The target was a P-II family nitrogen regulator from a Planctomycetota bacterium.

Target sequence: MKLVVGIVRPERLEAVKEELARAKVFRLTVSDAQGFAPTDGPGAASAAAAYARAAGGAEPVRKVKLEVAVNEPFVEPTVQAILRGANGGEGASNSSGGDGVVFVLPLDEAVRIRTGERGPEAI

Starting minibinder sequence: GKVFDGVVVRAGDDYYKFRLRDENGREYTLYMFKNDVPFEFKEGDEVVAIIFFDGDNILAVVVFPKHQ

Co-folded model of the target and the binder:
């Protein structure tokens, strides 16, 4: 079992949900999130400088966090659906290009509250 | 921020796939769009990822070459 976490632009949420539905992934949690993007160019010093500027009072960027608990066969389809939706989908060549991140985390246990089912059957 | 050692597992058309390892040896997978990565990586390249947190929120993710 894995927890797939996507952090995407709010305006991409609809497209991501459509791609997830095409992949037969219908259960997800959506929450408001905030982040600070690095604003500098390349280089190790640039990364540290970008963090320091963000911590020093840069305006937070509004994001949406998606969380999907999936069994192993659905991990890759879920990840690809989020990536396609966040990237503007098929044929999109607009200036909004893809940005954001997807994490795949180990999920040690899941329990369905209604039934008490545990592990893969709970999700 | 929290530091991870990692490797480029895939250099796709629009994104990189990284495998990260924390200080306890636990592995994670990270996907980032190339727009968010100021370096050009190839599969097998060693990287360092730094993830900055504010409580439960991920503030920023930065990835750079391990040996530059």
């Amino acid at each position: 079992m894995k927890l797939v976490v996507g952090i995407v632009r709010p305006e991409r949420l609809e497209a991501v949900k459509e791609e997830l539905a095409r992949a037969k992934v219908f259960r997800l949690t959506v929450s408001d999130a905030q982040g600070f993007a690095p604003t500098d160019g390349p280089g190790a010093a640039s990364a540290a400088a970008a963090y320091a500027r963000a911590a020093g009072g840069a305006e937070p960027v509004r994001k949406v966090k998606l969380e999907v608990a999936v069994n192993e066969p659905f991990v890759e389809p879920t990840v690809q659906a989020i990536l396609r939706g966040a990237n503007g989908g098929e044929g999109a060549s607009n200036s909004s290009g893809g940005d954001g991140v997807v994490f795949v985390l180990p999920l040690d246990e899941a329990v369905r509250i209604r039934t008490g089912e545990r592990g893969p059957e709970a999700i | 921020g929290k530091v991870f050692d990692g490797v480029v597992v895939r250099a796709g058309d629009d994104y990189y796939k990284f495998r990260l390892r924390d200080e306890n040896g636990r592995e994670y997978t990270l996907y980032m769009f190339k727009n968010d990565v100021p370096f050009e990586f190839k599969e097998g390249d060693e990287v360092v990822a730094i993830i900055f947190f504010d409580g439960d929120n991920i503030l920023a993710v930065v990835v750079f070459p391990k040996h530059q």

None of the binders described here was made or assayed; all structures and binding effects are computed predictions.

## Step 1

Phe52Lys, Phe64Met and Gln68His were combined in the starting binder, the first template. Phe52 had rested against target Tyr51 and Phe64 against target Ala47, while Gln68 had no lasting contact. The mutant was classified as affinity-neutral in the prediction and was not retained. Lys52 lay against Tyr51 and Ala55, Met64 still met Ala47, and His68 stayed free. Long, flexible side chains apparently could substitute for these rings.

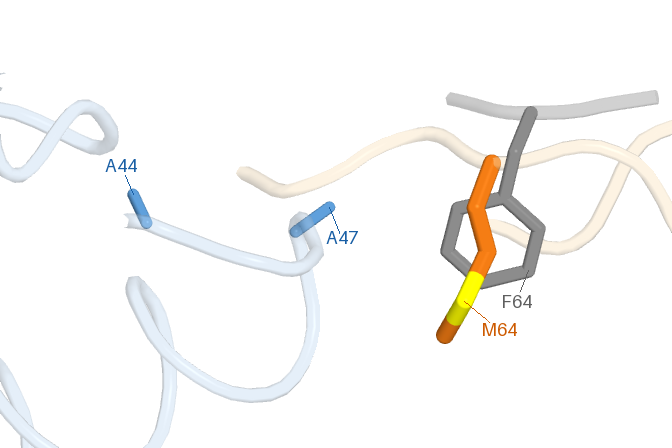
Phe64Met near target Ala44 and Ala47, with the old side chain in gray, the new one in orange and target residues in blue. In every panel, a dashed line is a polar contact in that particular model; the text follows the consensus of the predictions, so the two can differ.

## Step 2

Leu30Lys replaced a residue of binder strand 3 that packed against target Phe103. It was predicted to impair binding severely, and the template was kept. No reliable bound arrangement emerged. A likely cause was the cost of burying a charge against an aromatic, nonpolar surface.

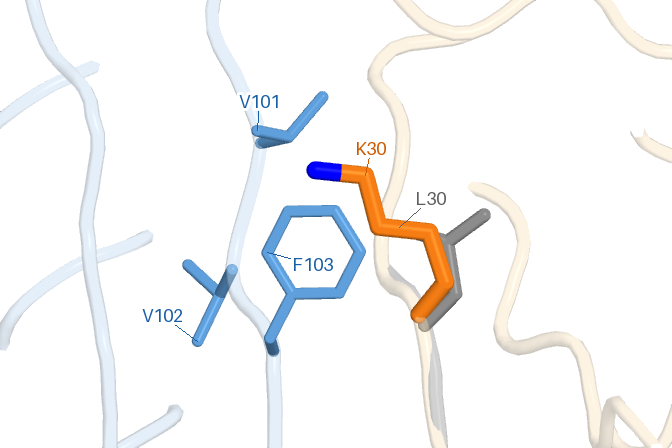
Leu30Lys, overlaid on the template's pose, with target Val101, Val102 and Phe103.

## Step 3

Phe33Ile altered a ring that touched target Leu83, Ala86, Asn87 and the Gly98–Gly100 loop. When introduced into this binder, it weakened predicted binding and was discarded. Ile33 kept most of these neighbors and formed a backbone hydrogen bond with Gly100, but lost Leu83. The shorter, branched side chain seemed to fill the site between helix and loop less well.

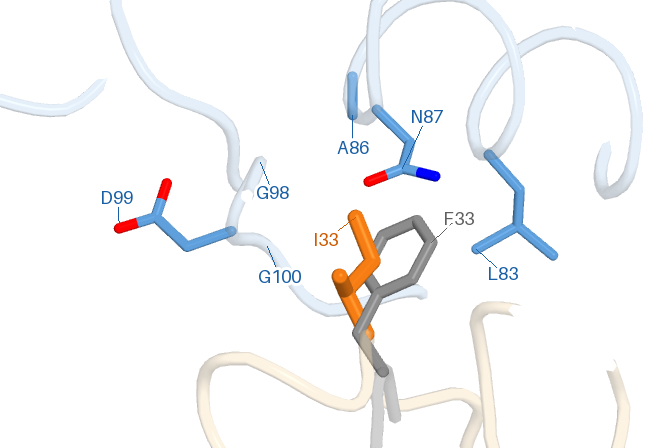
Phe33Ile among target Leu83, Ala86, Asn87, Gly98, Asp99 and Gly100.

## Step 4

Arg26Gln, Leu59Ile and Gln68His were applied together. Arg26 had contacted target Pro106 and formed a salt bridge with Asp108, Leu59 had met target Phe36 through packing and a backbone hydrogen bond, and Gln68 had been free. The variant was expected to bind on par with the template, which remained in place. Gln26 kept only Pro106, and Ile59 kept only the backbone bond, with binder Ala60 now touching Phe36. The salt bridge appeared dispensable in this combination.

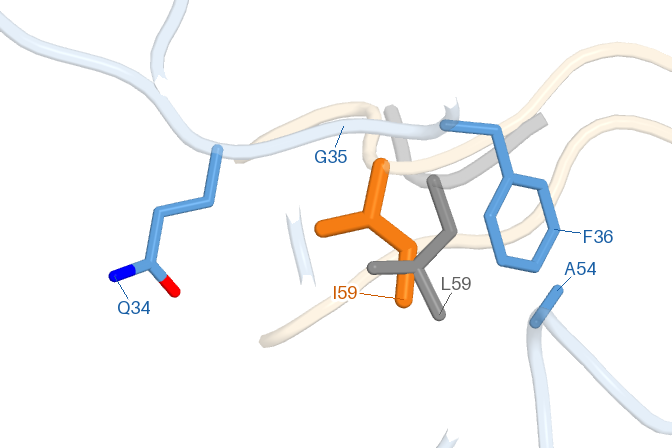
Leu59Ile with target Gln34, Gly35, Phe36 and Ala54.

## Step 5

Phe33Trp enlarged the ring lying between target Leu83, Ala86, Asn87 and the Gly98–Gly100 loop. The prediction classed it as affinity-reducing, and it was dropped. The complex could not be modelled with confidence. Together with the isoleucine result, this suggested a site matched to phenylalanine in size and shape.

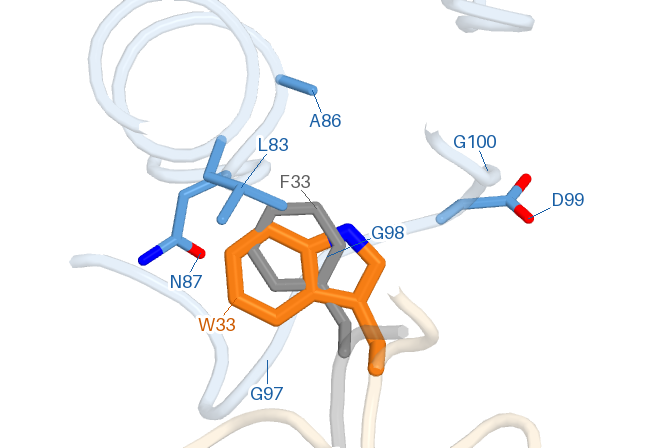
Phe33Trp with target Leu83, Ala86, Asn87 and Gly97 through Gly100.

## Step 6

Arg26Glu reversed the charge of the residue that met target Pro106 and Asp108. It was predicted to impair binding and was not adopted. Glu26 only grazed Pro106 and had no salt bridge. Since neutral glutamine had been tolerated in step 4, repulsion from Asp108 plausibly mattered more than the missing ion pair.

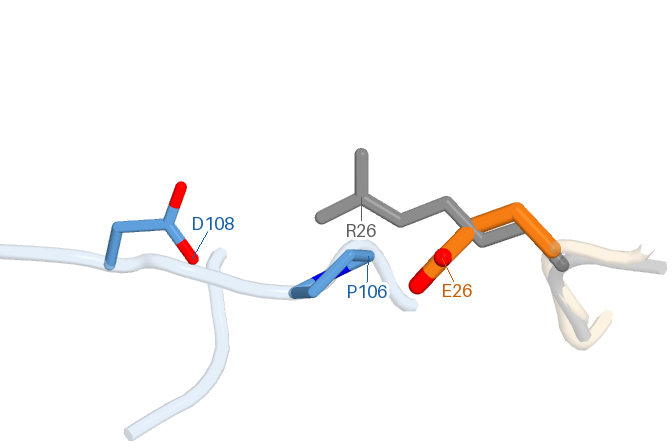
Arg26Glu beside target Pro106 and Asp108.

## Step 7

Arg26Tyr, Leu30Trp and Val62Leu changed residues that contacted target Pro106 and Asp108, Phe103, and Ala47, respectively. Introduced together, they sharply weakened predicted binding, so the template stood. No dependable docking geometry was found. Crowding of Phe103 by tryptophan was one possibility, although the three effects could not be separated.

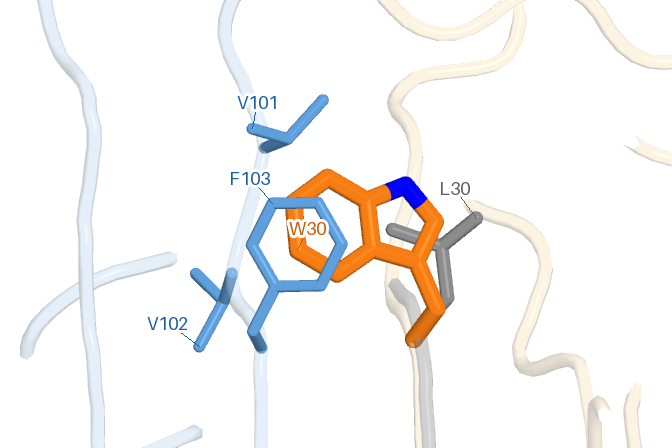
Leu30Trp, overlaid on the template's pose, with target Val101, Val102 and Phe103.

## Step 8

Asp36Glu lengthened a binder loop residue that lay against the like-charged target Asp99 and hydrogen-bonded to the Gly100 backbone. The variant was expected to bind more strongly and became the template. Glu36 kept the hydrogen bond and packed on Gly100, while binder Phe33 gained a backbone bond to that glycine. The extra methylene may have seated the loop better in this setting, although the charge remained near Asp99.

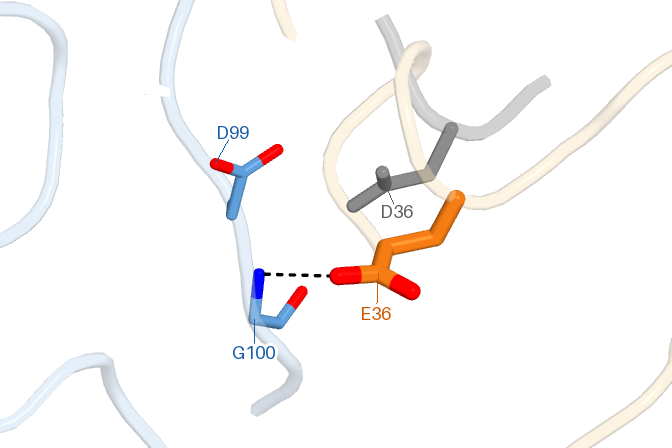
Asp36Glu with target Asp99 and Gly100.

## Step 9

Phe64Glu replaced a strand 5 ring that had no persistent target contact in the current template. The mutant was classified as affinity-enhancing in the prediction and was carried forward. Glu64 only brushed target Ala47, while binder Pro38 and Val62 gained contacts with Ala45 and Ala47. The new side chain's own contact explained little, so the benefit may have been indirect.

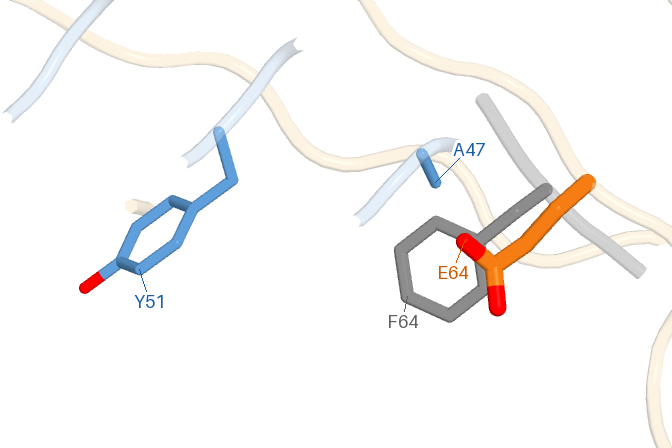
Phe64Glu near target Ala47 and Tyr51.

## Step 10

Arg26Gln, Thr29Ile and Leu59Ile were combined. Arg26 had engaged target Pro106 and Asp108, while Thr29 and Leu59 had packed and formed backbone bonds with target Val104 and Phe36, respectively. The set was predicted to make no real difference to binding and was not kept. Gln26 lost the salt bridge and scarcely reached Pro106. Both isoleucines preserved the backbone pairing, as suits a strand-favoring residue, and Ile59 also reached target Tyr51.

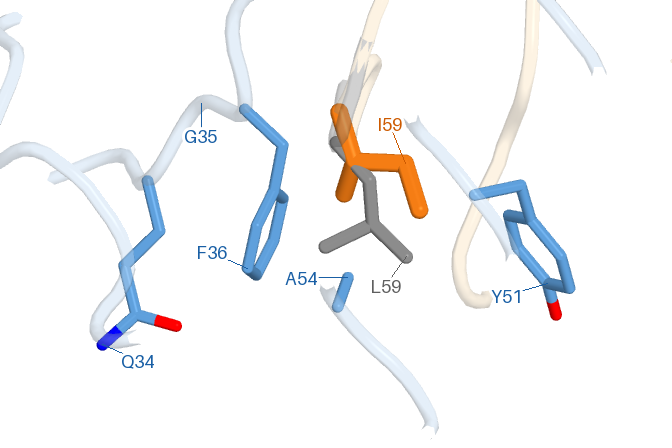
Leu59Ile with target Gln34, Gly35, Phe36, Tyr51 and Ala54.

## Step 11

Leu30Phe, Phe52Met and Val62Ile altered the residues facing target Phe103, Tyr51 and Ala47, respectively. In this binder they greatly impaired predicted binding and were discarded. The model gave no trustworthy placement. As in step 7, positions 30 and 62 had both grown, so crowding at either could have been responsible.

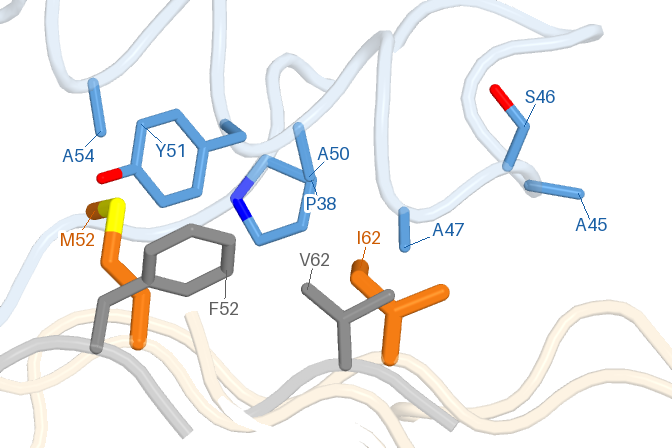
Val62Ile and Phe52Met with target Pro38, Ala45, Ser46, Ala47, Ala50, Tyr51 and Ala54.

## Step 12

Asp14Phe, Tyr28Glu and Glu36Met were introduced together. Asp14 had hydrogen-bonded to target Asn87, Tyr28 had covered target Leu105 and Pro106, and Glu36 had bonded to the Gly100 backbone. The variant was expected to bind far more weakly, leaving the template unchanged. Phe14 lay against Leu83 and Asn87, and Met36 against Asp99, Gly100 and Val101, both without the former hydrogen bonds. Glu28 kept only Leu105, and binder Arg26 lost Pro106. The missing bonds and a charge beside nonpolar Leu105 may each have contributed.

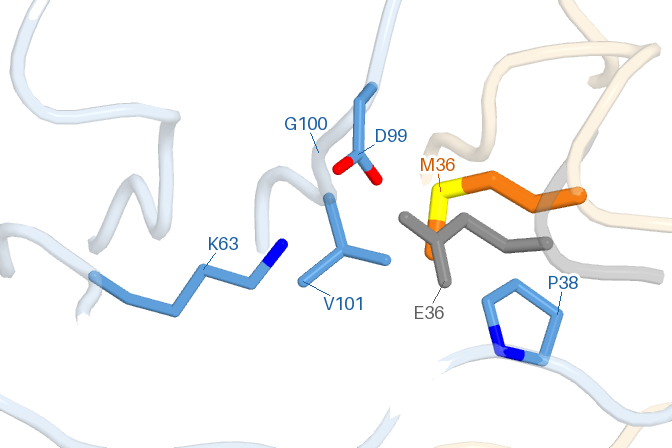
Glu36Met with target Pro38, Lys63, Asp99, Gly100 and Val101.

## Step 13

Thr29Ile, Pro38Ala and Ala60Glu changed residues that had paired with target Val104, rested on Ala45 and grazed Phe36, respectively. The prediction classed the mutant as affinity-enhancing, and it became the template. Ile29 and Ala38 kept their partners, whereas Glu60 packed against target Phe36 and Ala50 and formed a salt bridge with Arg53. Binder Phe52 also reached Ala50 and Ala54, and binder Asn57 bonded to the target Gln34 backbone. Glu60 offered the most evident explanation, but its effect was not isolated.

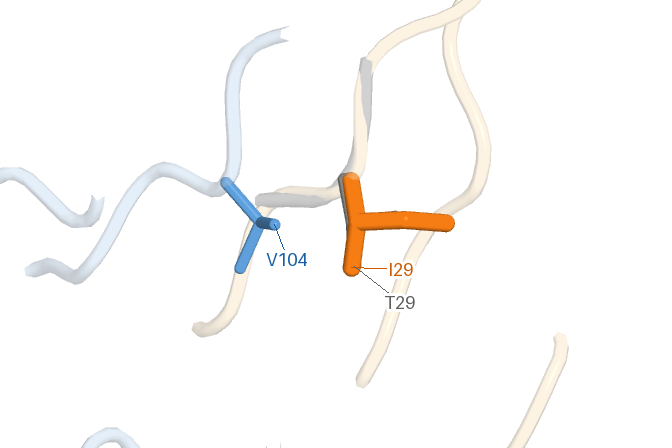
Thr29Ile beside target Val104.

## Step 14

Asp5Ser changed a strand 1 residue with no stable target contact. It was predicted to leave binding essentially unaltered and was not kept. Ser5 likewise made no contact, consistent with a position outside the interface, although binder Phe52 lost its contact with target Ala54.

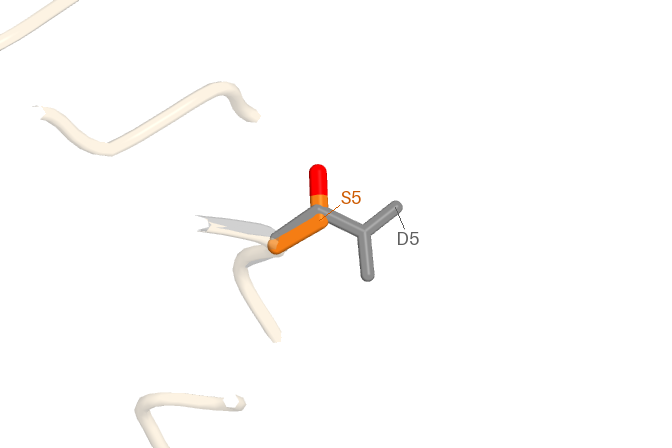
Asp5Ser, with no target residue near enough to be drawn.

## Step 15

Phe53Met replaced a strand 4 residue that did not consistently touch the target. When introduced, it had no appreciable effect on predicted binding, and the template was retained. Met53 also stayed clear. Binder Arg10 gained a salt bridge with target Glu76, while binder Ala38 and Val62 lost contacts with target Ala45–Ala47, changes that may have offset each other.

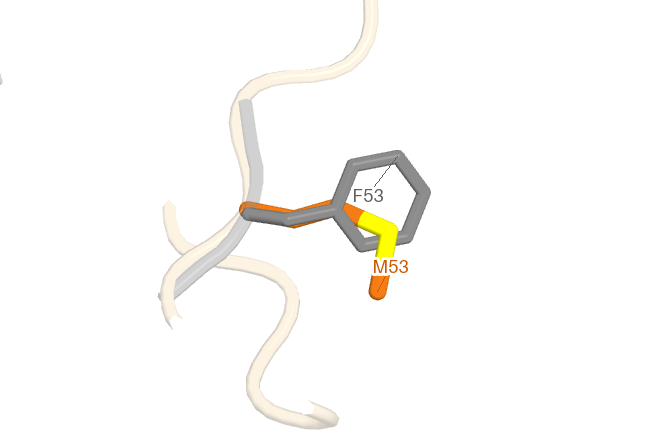
Phe53Met, with no target residue within drawing distance.

## Step 16

Asp14Ile, Leu30Ile and Ile51Trp were combined. Asp14 had hydrogen-bonded to target Asn87, and Leu30 and Ile51 had both contacted target Phe103. The variant was expected to bind more weakly and was dropped. Ile14 touched Asn87 and Gly97 without a hydrogen bond, Ile30 kept Phe103, and Trp51 spanned Phe103 and Leu105. Binder Asn57 and Leu59 lost their bonds to the target backbone at Gln34 and Phe36. The bulky tryptophan may have displaced strand 5, though its share was uncertain.

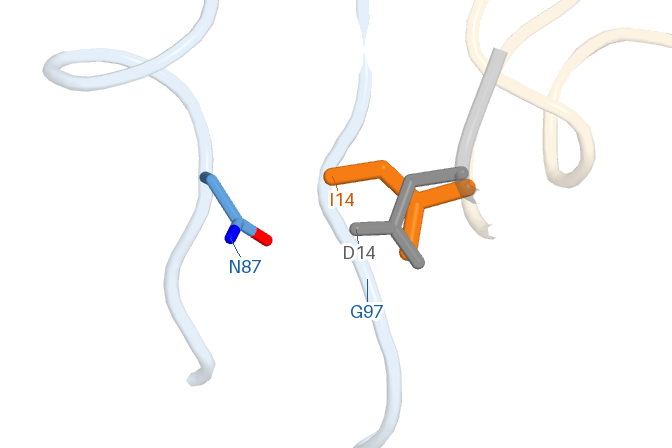
Asp14Ile with target Asn87 and Gly97.

## Step 17

Glu36Asp restored the original residue where glutamate had touched target Pro38 and Gly100 and bonded to the Gly100 backbone, close to Asp99. The mutant was classified as affinity-neutral in the prediction, and Glu36 stayed. Asp36 bonded to the Asp99 backbone instead. Binder Phe33 and Asn35 lost hydrogen bonds to target Gly100 and Ser96, while binder Arg10 paired with target Glu76. The advantage of glutamate in step 8 therefore seemed to depend on context.

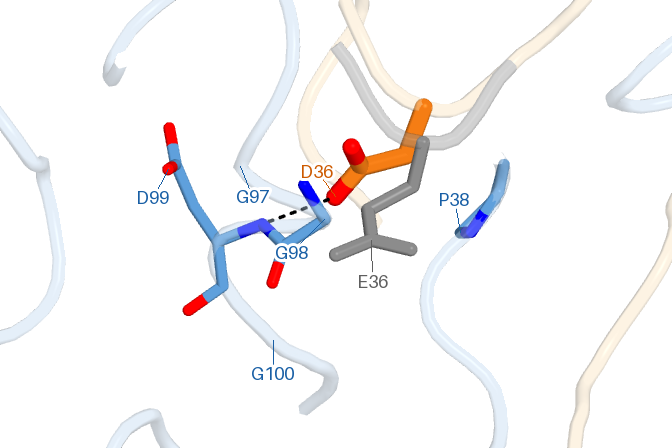
Glu36Asp with target Pro38 and Gly97 through Gly100.

## Step 18

Tyr28Phe removed the hydroxyl from a ring lying on target Leu105 and Pro106. It was predicted to improve binding and was adopted. Phe28 packed against Phe103 and Leu105, and binder Leu59 gained target Pro60, although binder Phe33 and Glu36 each lost a contact with Gly100. The less polar ring seemingly settled further into the hydrophobic patch around Phe103.

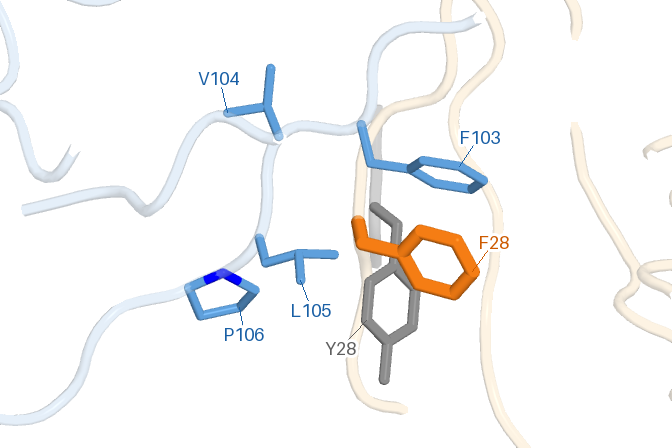
Tyr28Phe with target Phe103, Val104, Leu105 and Pro106.

## Final design and interface preferences

The best design carried Tyr28Phe, Thr29Ile, Asp36Glu, Pro38Ala, Ala60Glu and Phe64Glu. Its interface was modelled with confidence, and its predicted binding was much stronger than that of the starting binder.

Final sequence: GKVFDGVVVRAGDDYYKFRLRDENGREFILYMFKNEVAFEFKEGDEVVAIIFFDGDNILEVVVEPKHQ

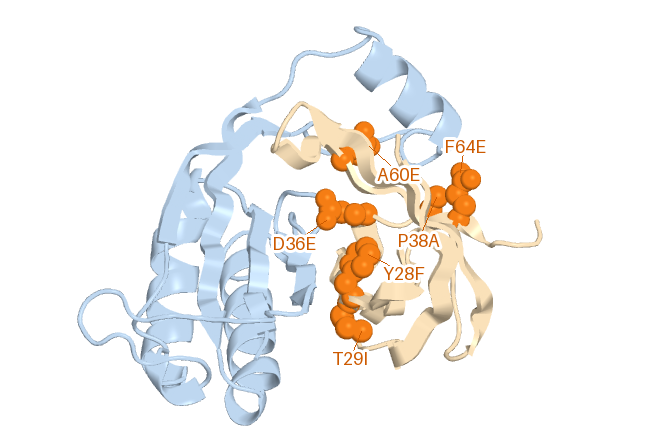
The final complex, with the target in pale blue, the binder in pale orange and side chains differing from the start as orange spheres.

The predictions favored a binder that paired its backbone with the target, through Ile29 and Tyr31 at target Val104 and Val102, and through Leu59 at target Phe36. Target Phe103 was best served by closely fitted nonpolar side chains, here Phe28, Leu30, Ile51 and Ile58. At binder position 33, phenylalanine was preferred to both isoleucine and tryptophan for spanning target Leu83 and the Gly98–Gly100 loop.

Around this core, the favored designs had polar partners: an acidic residue at binder position 36 for the target loop backbone, Glu60 for target Arg53, and Glu64 near target Ala47. Arginine or glutamine was acceptable at position 26, opposite target Asp108.

The predictions most clearly disfavored lysine at position 30 and glutamate at position 26. On the weaker evidence of combined substitutions, they also argued against larger side chains at positions 30, 51 and 62, an acidic residue at 28, and nonpolar replacements for the hydrogen-bonding residues at 14 and 36.